Scientist: I have a 93-residue minibinder against a bacterial DUF1801 domain-containing protein.

Target: MAHRKSQKKTTKRAEAAKPEEPEPWFIEFFRRHEDDDADQSVPGKTFLEGCPDKVRQTMLAVLKAVAEAPPPSFSGGGYWEAMHDEMKGYYEIRVNGPKREHFRLFCLLERGGVDVGLKGPSIVIITGMSKKFRTTFRNRDYEAVRELADEYKKRTPRSVLS

Starting design: MSREKFEAIVDYLVDRGLYPAVALILKFRAYTNNPRYYLERIVEELRKYLEENGLDDEKIEKIYERFREKLENNGDDVSFDEFFEFFEELLEQ

Backbone model:
Amino acid sequence: MAHRKSQKKTTKRAEAAKPEEPEPWFIEFFRRHEDDDADQSVPGKTFLEGCPDKVRQTMLAVLKAVAEAPPPSFSGGGYWEAMHDEMKGYYEIRVNGPKREHFRLFCLLERGGVDVGLKGPSIVIITGMSKKFRTTFRNRDYEAVRELADEYKKRTPRSVLS
Amino acid sequence: MSREKFEAIVDYLVDRGLYPAVALILKFRAYTNNPRYYLERIVEELRKYLEENGLDDEKIEKIYERFREKLENNGDDVSFDEFFEFFEELLEQ
């Protein structure tokens, strides 16, 4: 059996090979349709603009990480969690801010985004809200999130900012 | 790695505005099958931060060289817990 000629070994240390990763998902912000809101507000973007800088940037970093390692690959780690009960099918980004405040960004996943007029598989940001430590959101707060998500879902193509 | 220690690493990066590195360390938790690649990318972000701010990078380079030495001695047998020790040393700077 012929021995394969060994390649010349360089003295440089090799960088780690990039792992094979799936195509990143798109990150989309729900924009209210003009028939529902004449100003076509973007609740998730308005929320993020009102956040402390560190909270906003951390949430954007979480979105980037999830888009590049979309569920089921992405583990929770406390920063990204699947929701339950009446919020089943929603995901929340969880970040703590200054002044003992919890910040939440509520997202949907559109795995078949092309079928609903998006560029491809997408994380869709519906809205966000915040609360003080050791308090709970009321049922009507979650209802407001679901009402916005219903508004989003009833349009094809989906109404998003991008 | 404990939830508290992981949050401390993220806080360290957030406090320095290293949001690309935050994204990398979060993604690293999702892809446990090549921790070296993600660590190298995080170290690159730290180097950029130090250079852009005119800060001394000697400690980061010393820590990184020990990581590379460990890889050479152990092959590819560096675990996530060993990377966590790397970050613990970083936190104690």

How does it sit?

Colleague: Binder helices 1 and 2 lie against the target helix spanning K54 to E68, and reach the target's F74 and Y79. Binder helices 3 and 4 meet the target's R13 to E21 stretch. Every structure and outcome here is computed, not measured.

Scientist: Take V14→T + A23→W + R36→W + E72→Y. On the target, V14 touches K54, A23 meets A61 and K64, R36 hydrogen-bonds to A14's backbone, and E72 grazes R13. What happens to predicted binding?

Colleague: It likely goes down. The pose shifts, W23 reaches no new partners despite its bulk, and W36 loses the hydrogen bond, which may contribute.

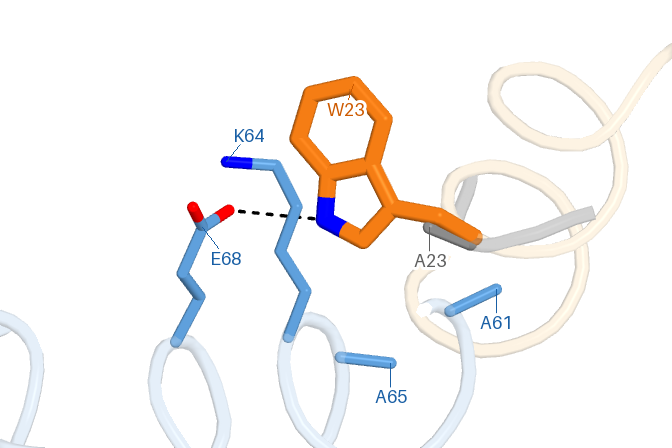
A23→W beside target A61, K64, A65 and E68, with the old side chain gray, the new one orange and target residues blue. The close-ups each come from a single predicted structure, whose polar contacts are dashed; the description keeps to bonds found in a majority of the models.

Scientist: Next is F6→M + V22→H + R29→Q + E65→M. On the target, F6 touches Y79, V22 touches A61, R29 skims S75 and G77, and E65 pairs with R13. My claim is that mutant and baseline are predicted to bind about equally.

Colleague: False; predicted binding is far worse, with no reliable placement. Putting polar histidine against alanine and removing a salt bridge could both hurt.

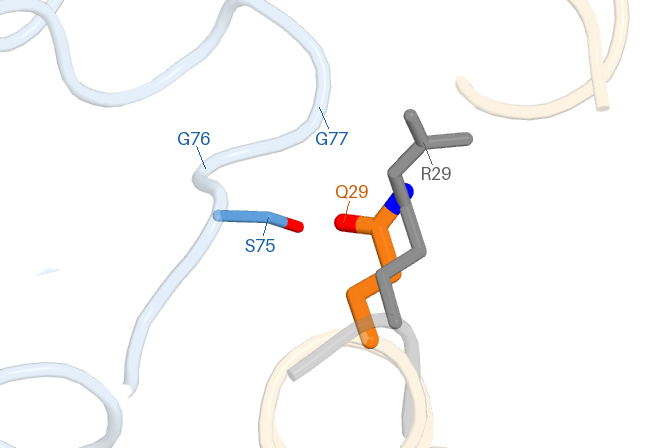
R29→Q near target S75, G76 and G77.

Scientist: Consider E7→Y + D15→Y + R29→A + Y37→H. Besides R29's light contact, E7 meets target Y79, D15 pairs with target K54, and Y37 covers target K18 and P19. How does predicted affinity change?

Colleague: It falls sharply, and the pose is uncertain. Tyrosine cannot replace aspartate's charge, and histidine offers the proline a smaller ring, so either might matter.

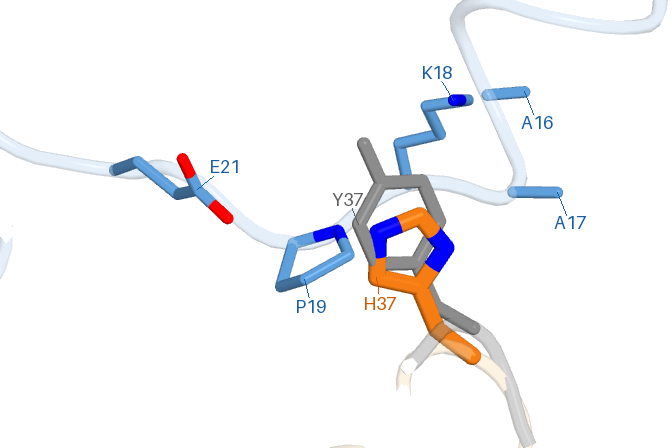
Y37→H along target A16 to P19 and E21.

Scientist: Would Y19→K + R29→K + R41→A + R68→Q be worth keeping? Y19 rests on target Q57 and T58, R29 skims target S75 and G77, R41 grazes target E15, and R68 sits near the like-charged target R13.

Colleague: No, modelled binding declines steeply, without a dependable pose. K19 trades a ring for a positive charge near target K54, a possible cause.

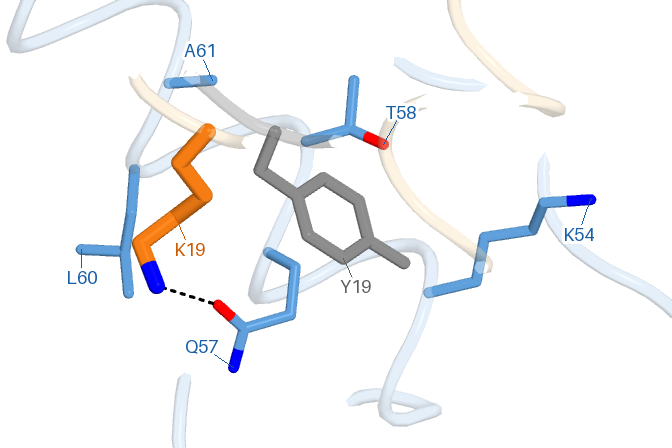
Y19→K near target K54, Q57, T58 and A61.

Scientist: Is Y19→K + A23→M + R29→T + Y31→H worth synthesizing, if I want predicted binding to improve? The first three start as before; Y31 touches target E21 and A69 and hydrogen-bonds to target E68's backbone.

Colleague: No, it is predicted to bind far worse, and its placement is unresolved. K19 recurs, which is suggestive, but it never appears alone.

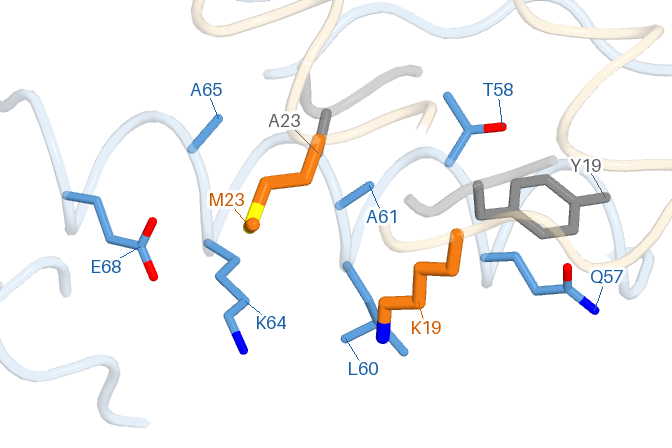
A23→M and Y19→K along the target's Q57 to E68 stretch.

Scientist: In F6→M + E7→D + V10→H + Y19→F, the first three original residues surround target Y79, and Y19 meets target Q57 and T58. Does the mutant lose predicted affinity?

Colleague: Yes, the predicted loss is large. F19 keeps its partners and adds target K54. D7 hydrogen-bonds to target Y79 and H10 touches it, but M6 loses contact. Weaker hydrophobic cover for that ring may be responsible.

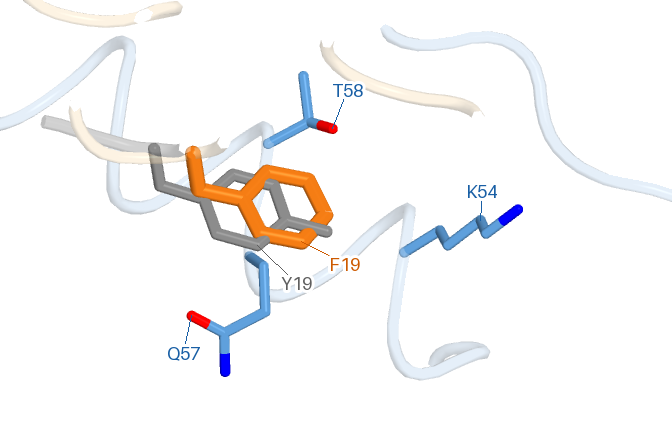
Y19→F beside target K54, Q57 and T58.

Scientist: What happens with E7→Q + D15→P + R29→Y + E72→P? On the target, E7 touches Y79, D15 pairs with K54, and R29 and E72 brush S75 and R13 respectively.

Colleague: Predicted binding drops a long way, with no trustworthy pose. Both prolines fall in helices, where they could disrupt backbone hydrogen bonding, and one removes a salt bridge.

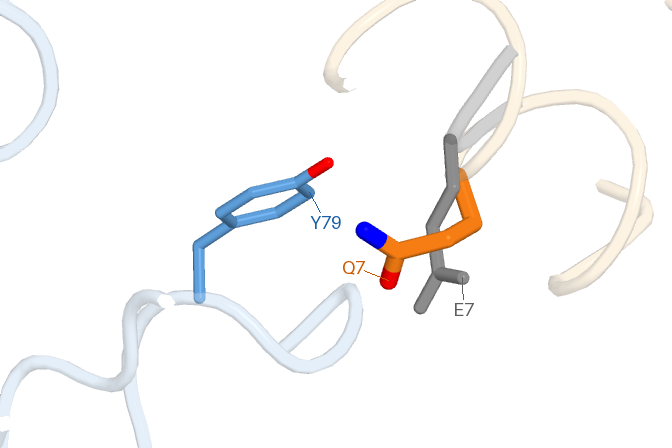
E7→Q near target Y79, with the mutant laid onto the earlier design's pose.

Scientist: Try V14→Q + A30→F + R68→Q. On the target, V14 touches K54, A30 touches F74, and R68 lies near R13. True or false: it matches the baseline?

Colleague: False; it is predicted to bind worse. Q14 hydrogen-bonds to target T58, F30 extends to target G76 and G77, and the like-charge contact disappears. These apparent gains don't explain the decline.

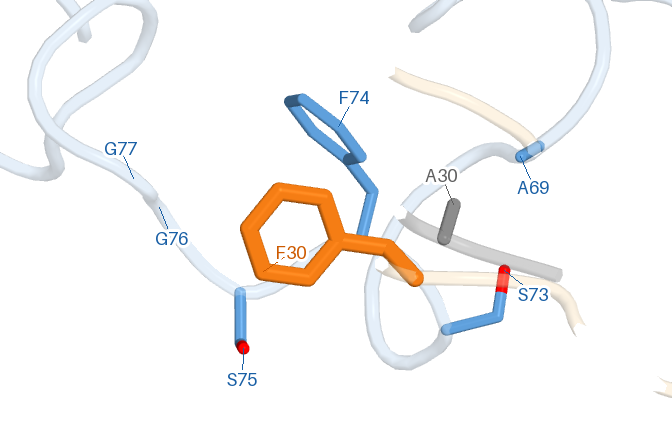
A30→F beside the target's S73 to G77 loop.

Scientist: Describe the effect of E7→R + A23→Y + A30→S + Y31→N. On the target, E7 touches Y79, A23 meets A61 and K64, A30 meets F74, and Y31 contacts E21, E68 and A69.

Colleague: Predicted affinity rises, making this the baseline. Y23 lies along target K64 and A65 and hydrogen-bonds to target E68. S30 keeps target F74 and bonds to target S75's backbone, while binder R3 gains a salt bridge with target E81. R7 makes only glancing contact and N31 none that lasts. The new polar pairings may help, though no edit is isolated.

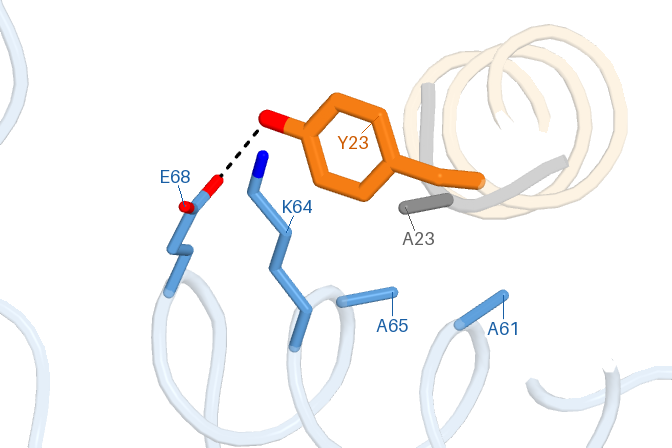
A23→Y beside target A61, K64, A65 and E68.

Scientist: Would Y19→D + Y23→D + S30→T + T32→K be worth adopting? Y19 now touches target K54 and Q57, Y23 and S30 hold those new contacts, and T32 has no stable partner.

Colleague: No, computed binding declines heavily and no pose is convincing. The binder loses two rings that lay against the target helix, and D23 would plausibly repel target E68.

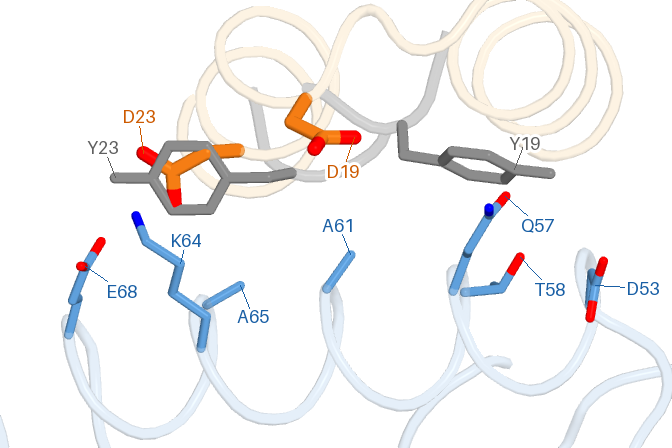
Y23→D and Y19→D along the target's D53 to E68 stretch.

Scientist: Is S2→D + S30→A + I63→L worth making for better predicted binding? Only S30 engages the target, at F74 and S75.

Colleague: Probably not; predicted binding looks unchanged, so the baseline stays. A30 still touches target F74, but both it and binder R29 lose their bonds to target S75. Those bonds therefore seem dispensable here.

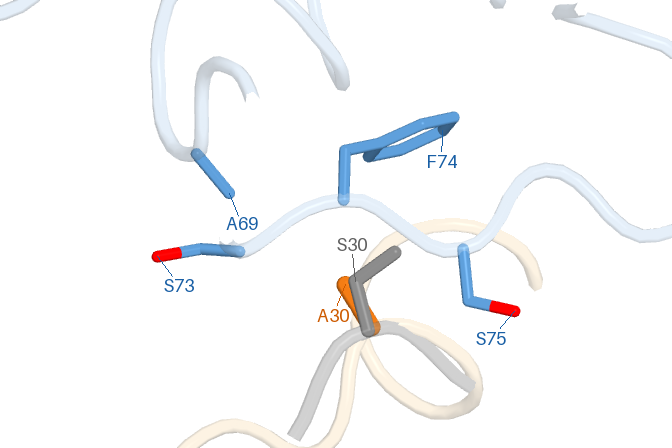
S30→A near target A69, S73, F74 and S75.

Scientist: Does D11→E + R29→H + L55→K lose predicted affinity? D11 grazes target Y79, R29 hydrogen-bonds to target S75 and touches target G77, and L55 has no lasting contact.

Colleague: No, it gains predicted affinity and becomes the baseline. H29 keeps the backbone bond to target S75, E11 brushes target Y79 and N96, and K55 stays clear. Binder E40 settles against target E15 and A16, while binder V22 leaves target A61. The contacts offer no clear cause.

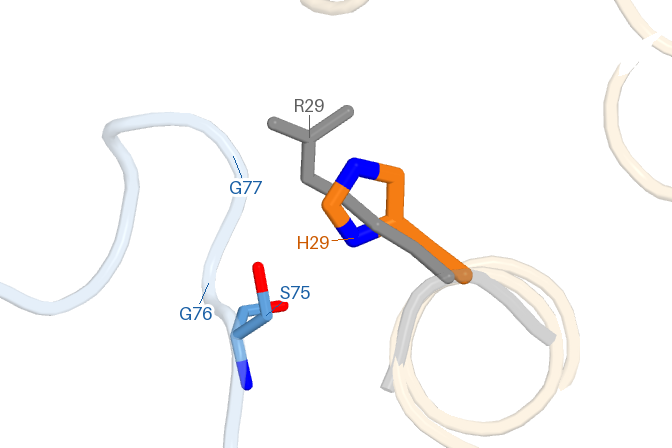
R29→H beside target S75, G76 and G77.

Scientist: What happens with R3→K + R7→K + R36→L + E72→Q? On the target, R3 pairs with E81, R7 skims Y79 and N96, R36 touches A16, and E72 pairs with R13.

Colleague: Predicted binding goes down. K3 keeps its salt bridge, but Q72 cannot. L36 still touches target A16, yet binder N34 and E40 lose packing along the target's E15 to P19 loop. That loosening may be the cost.

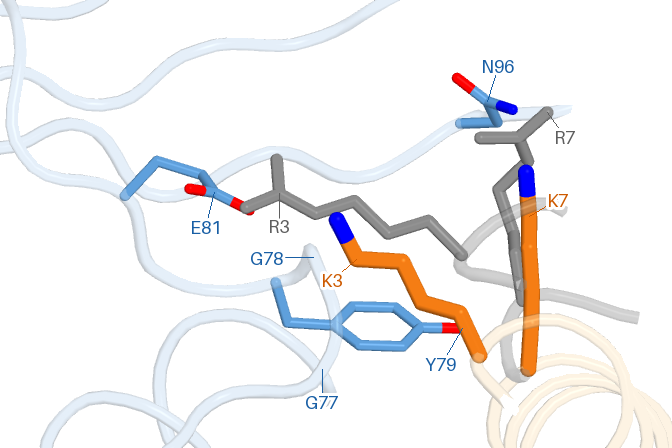
R3→K and R7→K near target G77, G78, Y79, E81 and N96.

Scientist: I claim Y19→F + Y23→Q + R41→K equals the baseline. On the target, Y19 touches K54 and Q57, Y23 spans A61 to E68, and R41 grazes E15.

Colleague: False; modelled binding is worse, although K41 gains a salt bridge with target E15. Q23 still hydrogen-bonds to target E68 but covers less helix, and F19 loses target K54. The tyrosines' broad contact may be what counts.

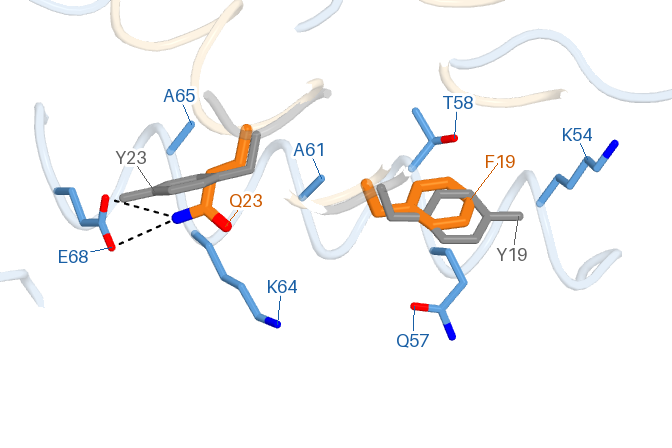
Y23→Q and Y19→F along the target's K54 to E68 helix.

Scientist: Describe the change from E72→A + G75→E + S79→L. E72 pairs with target R13; the other two have no steady partners.

Colleague: Predicted affinity holds steady, and the baseline stays. A72 only brushes target K9 and R13, and the others remain clear. That salt bridge appears optional, so its loss alone probably doesn't explain the Q72 mutant's decline.

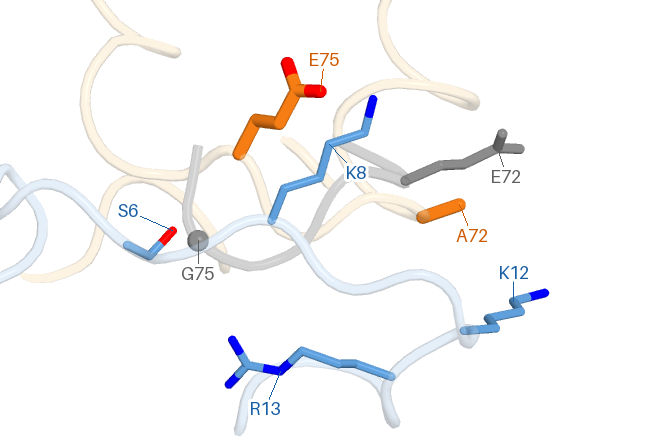
E72→A and G75→E with target S6, K8, K12 and R13.

Scientist: Which design is best overall, and what does this target want?

Colleague: The best carries E7→R + A23→Y + A30→S + Y31→N and then D11→E + R29→H + L55→K. It is predicted to bind far better than the start, with a confidently modelled interface.

Final design: MSREKFRAIVEYLVDRGLYPAVYLILKFHSNTNNPRYYLERIVEELRKYLEENGKDDEKIEKIYERFREKLENNGDDVSFDEFFEFFEELLEQ

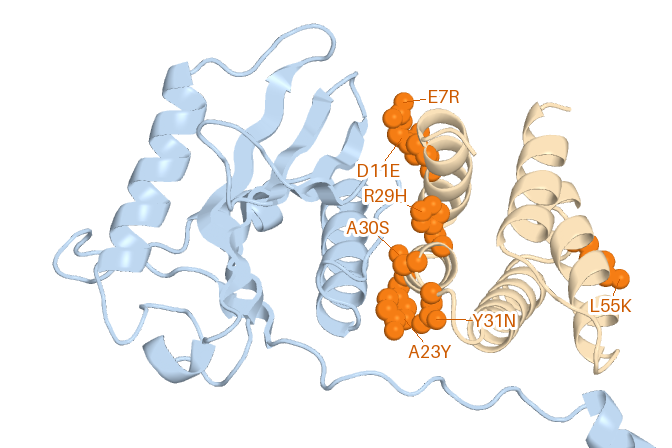
The final complex, target pale blue and binder pale orange, with changed side chains as orange spheres.

Colleague: The predictions favor hydrophobic F6, V10 and L26 around target Y79, and tyrosines at binder 19 and 23 along the target helix, with Y23 bonding to target E68. Binder Y37 and Y38 cover target P19. Complementary charges join binder R3 to target E81, D15 to target K54, and K27 to target E21 and E68. Histidine suits binder 29, and small serine or alanine suits 30.

They disfavor helix prolines, charges replacing the tyrosines at 19 and 23, polar replacements for V10 or V22, and a bulky ring at 30. Since edits come in groups, these preferences are inferences, and extra contacts alone do not ensure better predicted binding.